# Side-chain swaps in an antibody Fv against a DUF559 protein

Our target was a DUF559 domain-containing protein from Pseudomonadota: MSTHEKLLTADNPILRQRAKAMRQEMSEAEAKLWQHLRAGRLNGYKFRRQQPMGNYIVDFMCVTPKLIVEADGGQHAEQAGYDHARTAYLNSLSFTVLRFWDHEILQQTNDVLTEILRVLQELEKQAAQAD

Our starting Fv, numbered sequentially along each chain, was: VH: QVQLQQSDAELVKPGASVKISCKASGYDLTSRSMHWVKQKPEQGLEWIGYIFLLTGSTKYNEKFKGKATLTADKSSSTAYMQLNSLTSEDSAVYFCKMSPMGYWGQGTTLTVSS VL: DIVMTQSQKFMSTSLGNRVSVTCKASQNIGNALAWFQQKPGQSPKTLIYSASSRFSGVPDRFTGSGSGTDFTLTINNVQSEDLAEYFCQQHYQYPYTFGGGTKLEIK

A model of the two together, with the target as the first chain:
């Protein structure tokens, strides 16, 4: 966890406690995706789950490069406006956001992982060129 | 308010190509995939494929490989479907939609007539 | 490809009645099924996803049930605005496929 990520989460003890509780309770799709992301299993990239970011708790976060991955269940399908504001906030912190439906994660897992990996690699390429 | 706004109806001759657009408002299209569906009277609905706007990644129904090409312009939150080598069998209403749990565009009617 | 079968192409009912629209998958698809409503001249609207979850703005008189291969959309207390065609769609594996539709008429 980078120093920047720790400062964002450490400044709100209520969110830290909620994130800790949520890390102990996962949906089926979240659990399936986490099994592929944890411990650097996706090409060595480090992910954290249920991380506080401002007024939001994000599903999966990679800090280097800055990528957030969200699993959207049925209750999230109607929240496109909320998702827009959430994405704008996370983008203001230099994070790219990817969203996948729970059924995509559960039934097309390899396609989801391929897309996440492509974005991670493109973000690294862009960062190397930004000097 | 989430809205998917598609381009206007097209009347074209056999052999031509068309490009149908689908513009999203009220949400960030770059973070999600956009799907395309064909509807013909009496033949029902067929899934064409999807495009993931951020990377341009696509998946196609085998029936539409070579017929349809999906592209996107993330700066304008717009997805596109180009249909090539049109025949009367391509006459249909075409929809963009978010994945099965999402909103549908209003549809774009394509008529291919000699 | 997974074949989705809606064996009833047409159904008739009266206002206030309960009707059930069925959909059968050619293989086990878990709960990966959606239901759509299409009124004449309009685009489809999502009613149900993941077999039983209602989409935003859908009245609670629409319920989805089933898993595996057999799925049902139930409309309780049928209203005049329910005159439409109803389609199921599997989202279990590519290519995604639709049922042939069931047209509901109200006497």

Every structure and every effect on binding here came from computation, not experiment.

## Heavy-chain Met101Glu and light-chain His91Ala

We began with heavy-chain Met101Glu and light-chain His91Ala. The methionine had rested against target Trp101 and His103, and the histidine also touched target His103. Given these swaps, the binder was predicted to bind worse, so the starting design remained our template, the best design so far.

The variant could not be placed reliably on the target. Putting a charge beside aromatic rings and removing a ring could each have cost packing.

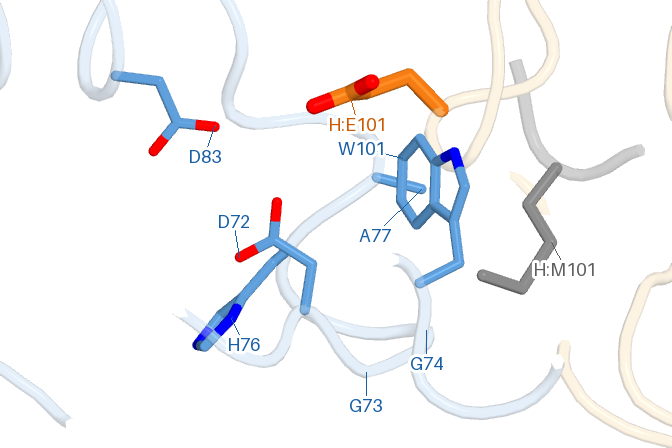
Heavy-chain Met101Glu, laid onto the template's pose near target Asp72, Asp83 and Trp101, with the old side chain gray, the new one orange and target residues blue. These views use one predicted model apiece and draw its polar contacts as dashes; the text counts only contacts that most of the models share.

## Light-chain Tyr92Gly and Tyr96Lys

Next came light-chain Tyr92Gly and Tyr96Lys. Tyr92 had leaned on target Gln107 and hydrogen-bonded through its backbone to target Gln108, which also bonded to Tyr96. The prediction flagged this pair as probably far looser than the template.

No dependable pose emerged. Glycine may have made the loop too flexible, and lysine may have been a poor substitute for a ring carrying a hydroxyl.

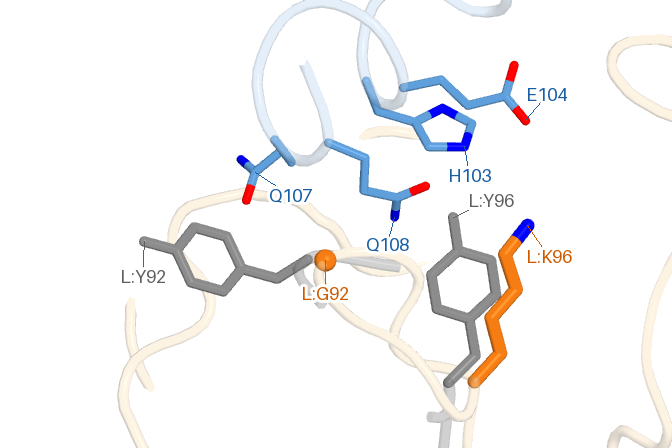
Light-chain Tyr92Gly and Tyr96Lys, with target His103, Glu104, Gln107 and Gln108.

## Heavy-chain Asp28Leu and light-chain His91Asn

Heavy-chain Asp28Leu replaced a residue touching target Thr87, while light-chain His91Asn replaced the ring against target His103. Modelled with the target, this variant was seemingly a much weaker binder.

Its placement was uncertain. Asparagine can mimic some of histidine's hydrogen bonding but offers less surface, although either swap could have been responsible.

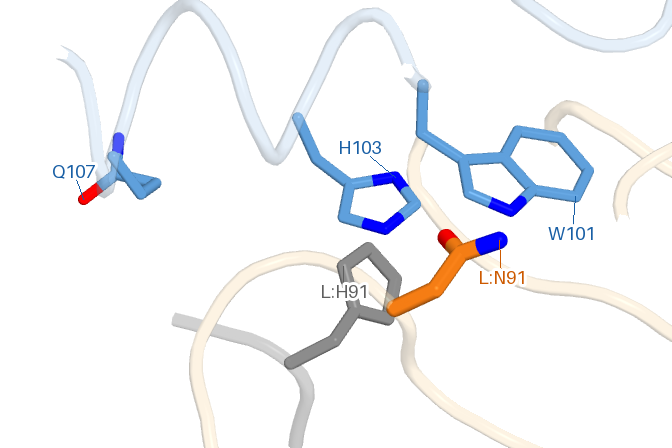
Light-chain His91Asn, with target Trp101, His103 and Gln107.

## Light-chain Tyr94Asn

Light-chain Tyr94Asn came alone, changing a tyrosine that lay against target Gln108. With this swap, the binder was expected to bind far worse.

There was no trustworthy pose to inspect, but here the loss belonged to a single swap. A small amide presumably could not replace the broad aromatic surface.

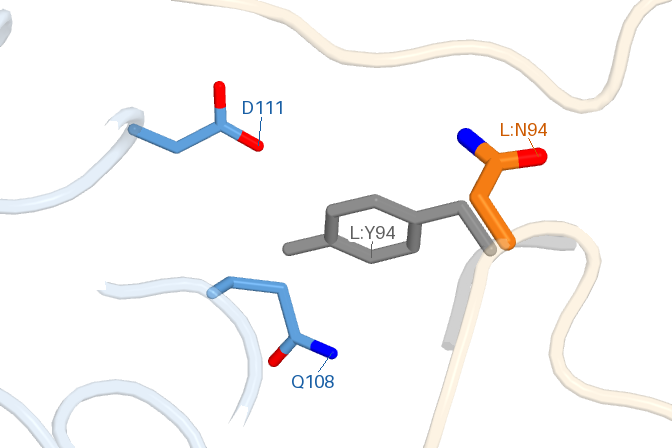
Light-chain Tyr94Asn, laid onto the template's pose near target Gln108 and Asp111.

## Light-chain Tyr92Leu and Tyr94His

Light-chain Tyr92Leu and Tyr94His changed the tyrosines that met target Gln107 and Gln108. This pair was flagged in the modelling as probably looser than the template.

Again the contacts could not be resolved. Leucine and histidine both retained some bulk, which might explain a milder loss than in the variants with glycine or asparagine at these positions.

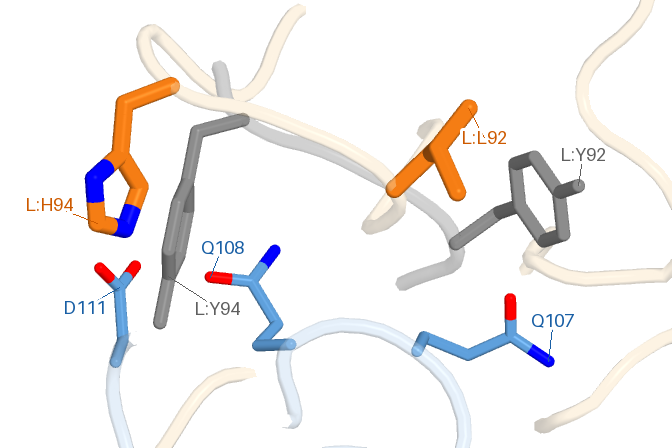
Light-chain Tyr92Leu and Tyr94His, with target Gln107, Gln108 and Asp111.

## Heavy-chain Thr55His and light-chain Tyr92Thr

Heavy-chain Thr55His altered a residue that touched and hydrogen-bonded to target Glu115. Alongside it, light-chain Tyr92Thr removed the ring beside target Gln107. In the modelled complex, the variant appeared to be a weaker binder.

Its pose was unsettled. Histidine may have been too bulky beside the target helix, or the tyrosine may have been missed; the pairing left that open.

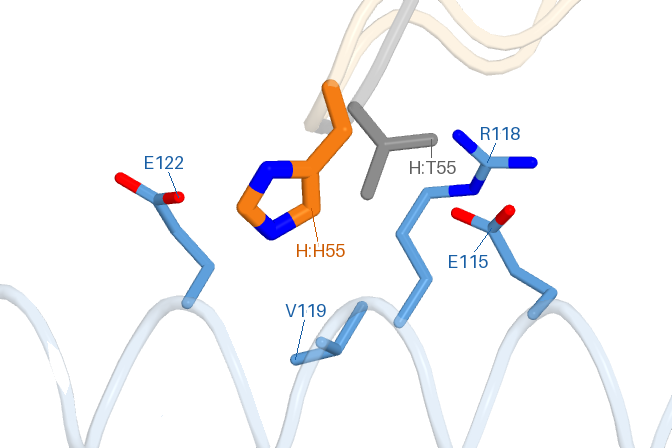
Heavy-chain Thr55His, with target Glu115, Arg118, Val119 and Glu122.

## Light-chain Tyr96Arg

Light-chain Tyr96Arg exchanged a hydrogen-bond partner of target Gln108 for a long, positive side chain. Given arginine here, the binder was predicted to bind far worse, and the starting design was still our template.

The model offered no reliable arrangement. Arginine has plenty of hydrogen-bond donors, so the difficulty probably lay in its shape or charge.

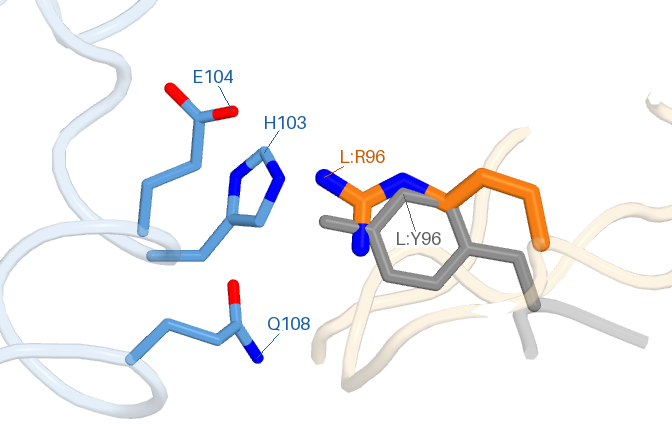
Light-chain Tyr96Arg, with target His103, Glu104 and Gln108.

## Heavy-chain Thr55Ser

Heavy-chain Thr55Ser trimmed a methyl group from the CDR-H2 threonine that pressed against target Glu115 and hydrogen-bonded to it. The prediction marked it as probably tighter, and it became the template.

Serine kept the hydrogen bond but lost the packing, and heavy-chain Phe52 lost touch with target Leu98. The hydroxyl was apparently the useful part, though these contacts did not explain the gain.

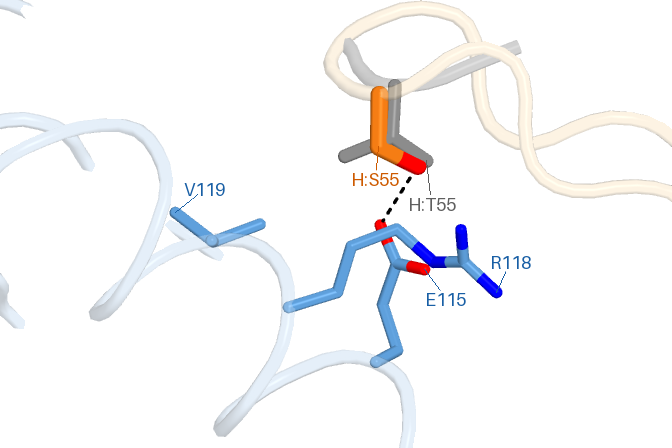
Heavy-chain Thr55Ser, with target Glu115, Arg118 and Val119.

## Heavy-chain Gly102Asp and light-chain Phe55Leu

Heavy-chain Gly102Asp changed a CDR-H3 residue with no lasting target contact, and light-chain Phe55Leu changed one resting on target Ala77. Modelled in complex, this variant was seemingly a stronger binder, so both swaps joined the template.

The new aspartate made a backbone-to-backbone hydrogen bond with target Gln75, and the leucine settled against target Gly74 and His76. Elsewhere, heavy-chain Tyr27 reached target His84, heavy-chain Ser99 bonded to target Glu104, and heavy-chain Pro100 met target Asp72. Heavy-chain Leu54 left target Thr96 and Leu98, and heavy-chain Met98 left target Trp101.

Replacing glycine may have steadied CDR-H3, while the smaller leucine may have fitted the target loop more closely. Neither swap was tested alone.

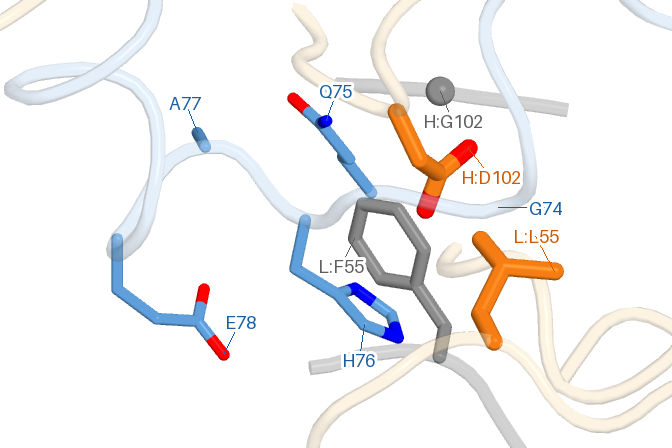
Light-chain Phe55Leu and heavy-chain Gly102Asp, with target Gly74 through Glu78.

## Light-chain Tyr94His

Light-chain Tyr94His then returned on its own, replacing the ring against target Gln108. With histidine there, the binder was expected to bind worse, and the tyrosine stayed.

Histidine still touched target Gln108, so the contacts gave no clear explanation. Its smaller ring perhaps preserved part of tyrosine's contribution, consistent with the larger loss for asparagine on the earlier template.

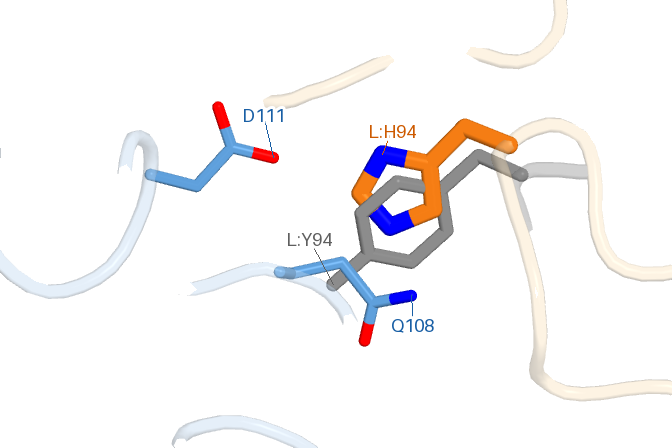
Light-chain Tyr94His, with target Gln108 and Asp111.

## Light-chain His91Lys

Light-chain His91Lys replaced a histidine that by now both touched and hydrogen-bonded to target His103, while its backbone bonded to target Gln108. The calculation flagged it as probably looser than the template.

Lysine only grazed target Gln107 and Gln108. Hydrogen bonds also vanished between heavy-chain Ser99 and target Glu104, and between light-chain Tyr96 and target Gln108. Heavy-chain Asp28 gained contact with target Thr87 and a salt bridge to target Arg99, evidently without compensating. The histidine may therefore have helped organize its neighbours.

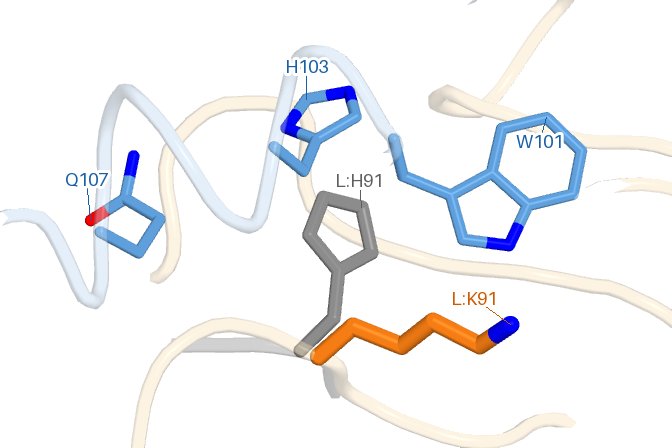
Light-chain His91Lys, with target Trp101, His103 and Gln107.

## Light-chain Tyr96Glu

Light-chain Tyr96Glu put an acid where tyrosine had nestled against target Gln108 and hydrogen-bonded to it. The modelled variant looked like a far weaker binder, and the template stood.

Glutamate found no stable partner, and the pose shifted. Light-chain Tyr92 gained contact with target Gln107 as light-chain Ala32 lost it. Heavy-chain Ser99 lost its bond to target Glu104, as did the light-chain His91 backbone to target Gln108. Since either charge had fared badly here, the neutral ring and its hydroxyl probably mattered.

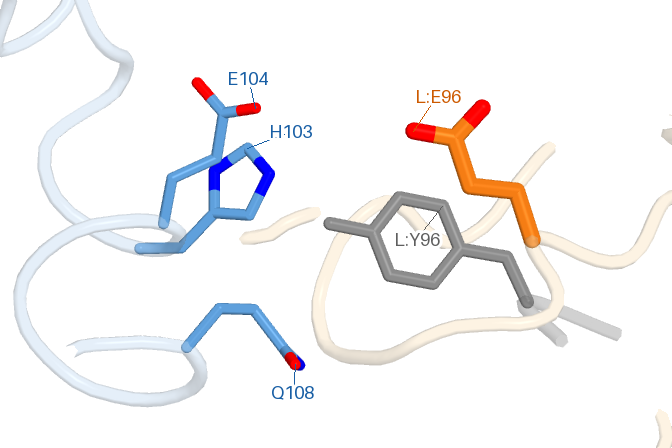
Light-chain Tyr96Glu, with target His103, Glu104 and Gln108.

## Heavy-chain Arg32His and Phe52Tyr

Heavy-chain Arg32His and Phe52Tyr came together. The arginine had formed salt bridges with target Asp72 and Asp83, but also lay against the like-charged target Arg99. The phenylalanine touched target Phe100 and Glu115. Given both swaps, the binder was predicted to bind better, and this variant became the template.

Histidine stayed against target Arg99, without the salt bridges or the close like charge. Tyrosine kept phenylalanine's partners, and light-chain Tyr49 and Leu55 gained contact with target Trp101. Relief of repulsion may have outweighed the lost bridges, but we could not separate that from the tyrosine's contribution.

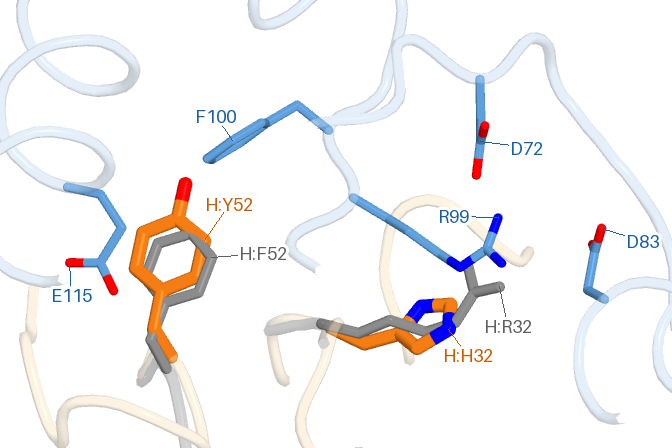
Heavy-chain Arg32His and Phe52Tyr, with target Asp72, Asp83, Arg99, Phe100 and Glu115.

## Light-chain Gly30Asn

Light-chain Gly30Asn added a side chain at a CDR-L1 position with no persistent target contact. Its predicted binding was probably indistinguishable from the template's, so the swap was not kept.

Asparagine found no steady partner either, although heavy-chain Tyr103 picked up contact with target His76. The swapped position probably lay too far from the target to matter much.

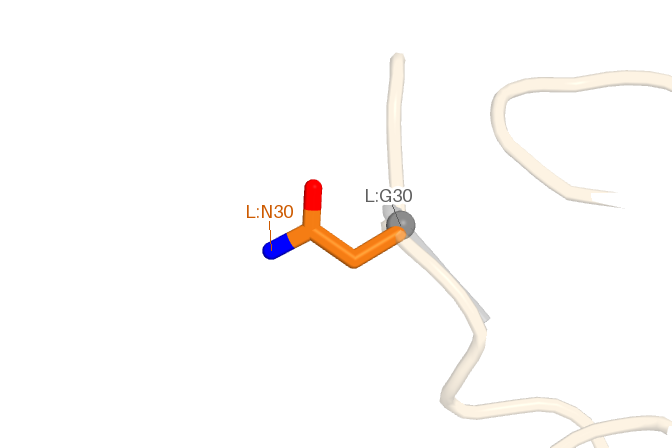
Light-chain Gly30Asn, with no target residue near enough to be drawn.

## What this target wanted from a binder

The best design carried heavy-chain Arg32His, Phe52Tyr, Thr55Ser and Gly102Asp, plus light-chain Phe55Leu, and was predicted to bind far better than the start.

Its sequence was: VH: QVQLQQSDAELVKPGASVKISCKASGYDLTSHSMHWVKQKPEQGLEWIGYIYLLSGSTKYNEKFKGKATLTADKSSSTAYMQLNSLTSEDSAVYFCKMSPMDYWGQGTTLTVSS VL: DIVMTQSQKFMSTSLGNRVSVTCKASQNIGNALAWFQQKPGQSPKTLIYSASSRLSGVPDRFTGSGSGTDFTLTINNVQSEDLAEYFCQQHYQYPYTFGGGTKLEIK

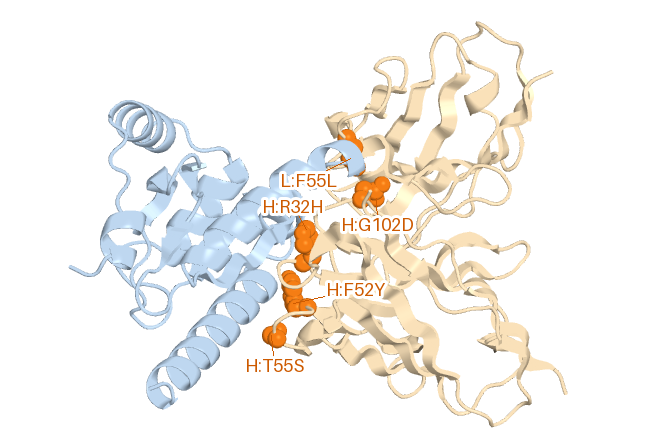
The whole final complex, with the target pale blue, the binder pale orange and side chains that differ from the start as orange spheres.

So what did the predictions favor? Around target His103 and Gln108, they favored keeping the CDR-L3 rings: light-chain His91, Tyr94 and Tyr96. Light-chain Tyr92 probably belonged with them, although it was never changed alone.

Along the target helix bearing Glu115, they favored a small hydroxyl side chain at heavy-chain position 55. Nearby, heavy-chain Tyr52 supplied an aromatic surface, heavy-chain Ser57 bonded to target Glu115 and Arg118, and heavy-chain Lys59 paired with target Asp111, though the last two went untested.

At target Arg99, heavy-chain Ser31 provided a backbone hydrogen bond, and histidine at heavy-chain position 32 was favored in combination with Tyr52. Near target Gly74 and Trp101, light-chain Leu55 was favored together with heavy-chain Asp102, whose backbone bond did not persist in the final model.

Above all, the predictions argued against lysine at light-chain position 91, smaller polar residues at 94, and either charge at 96.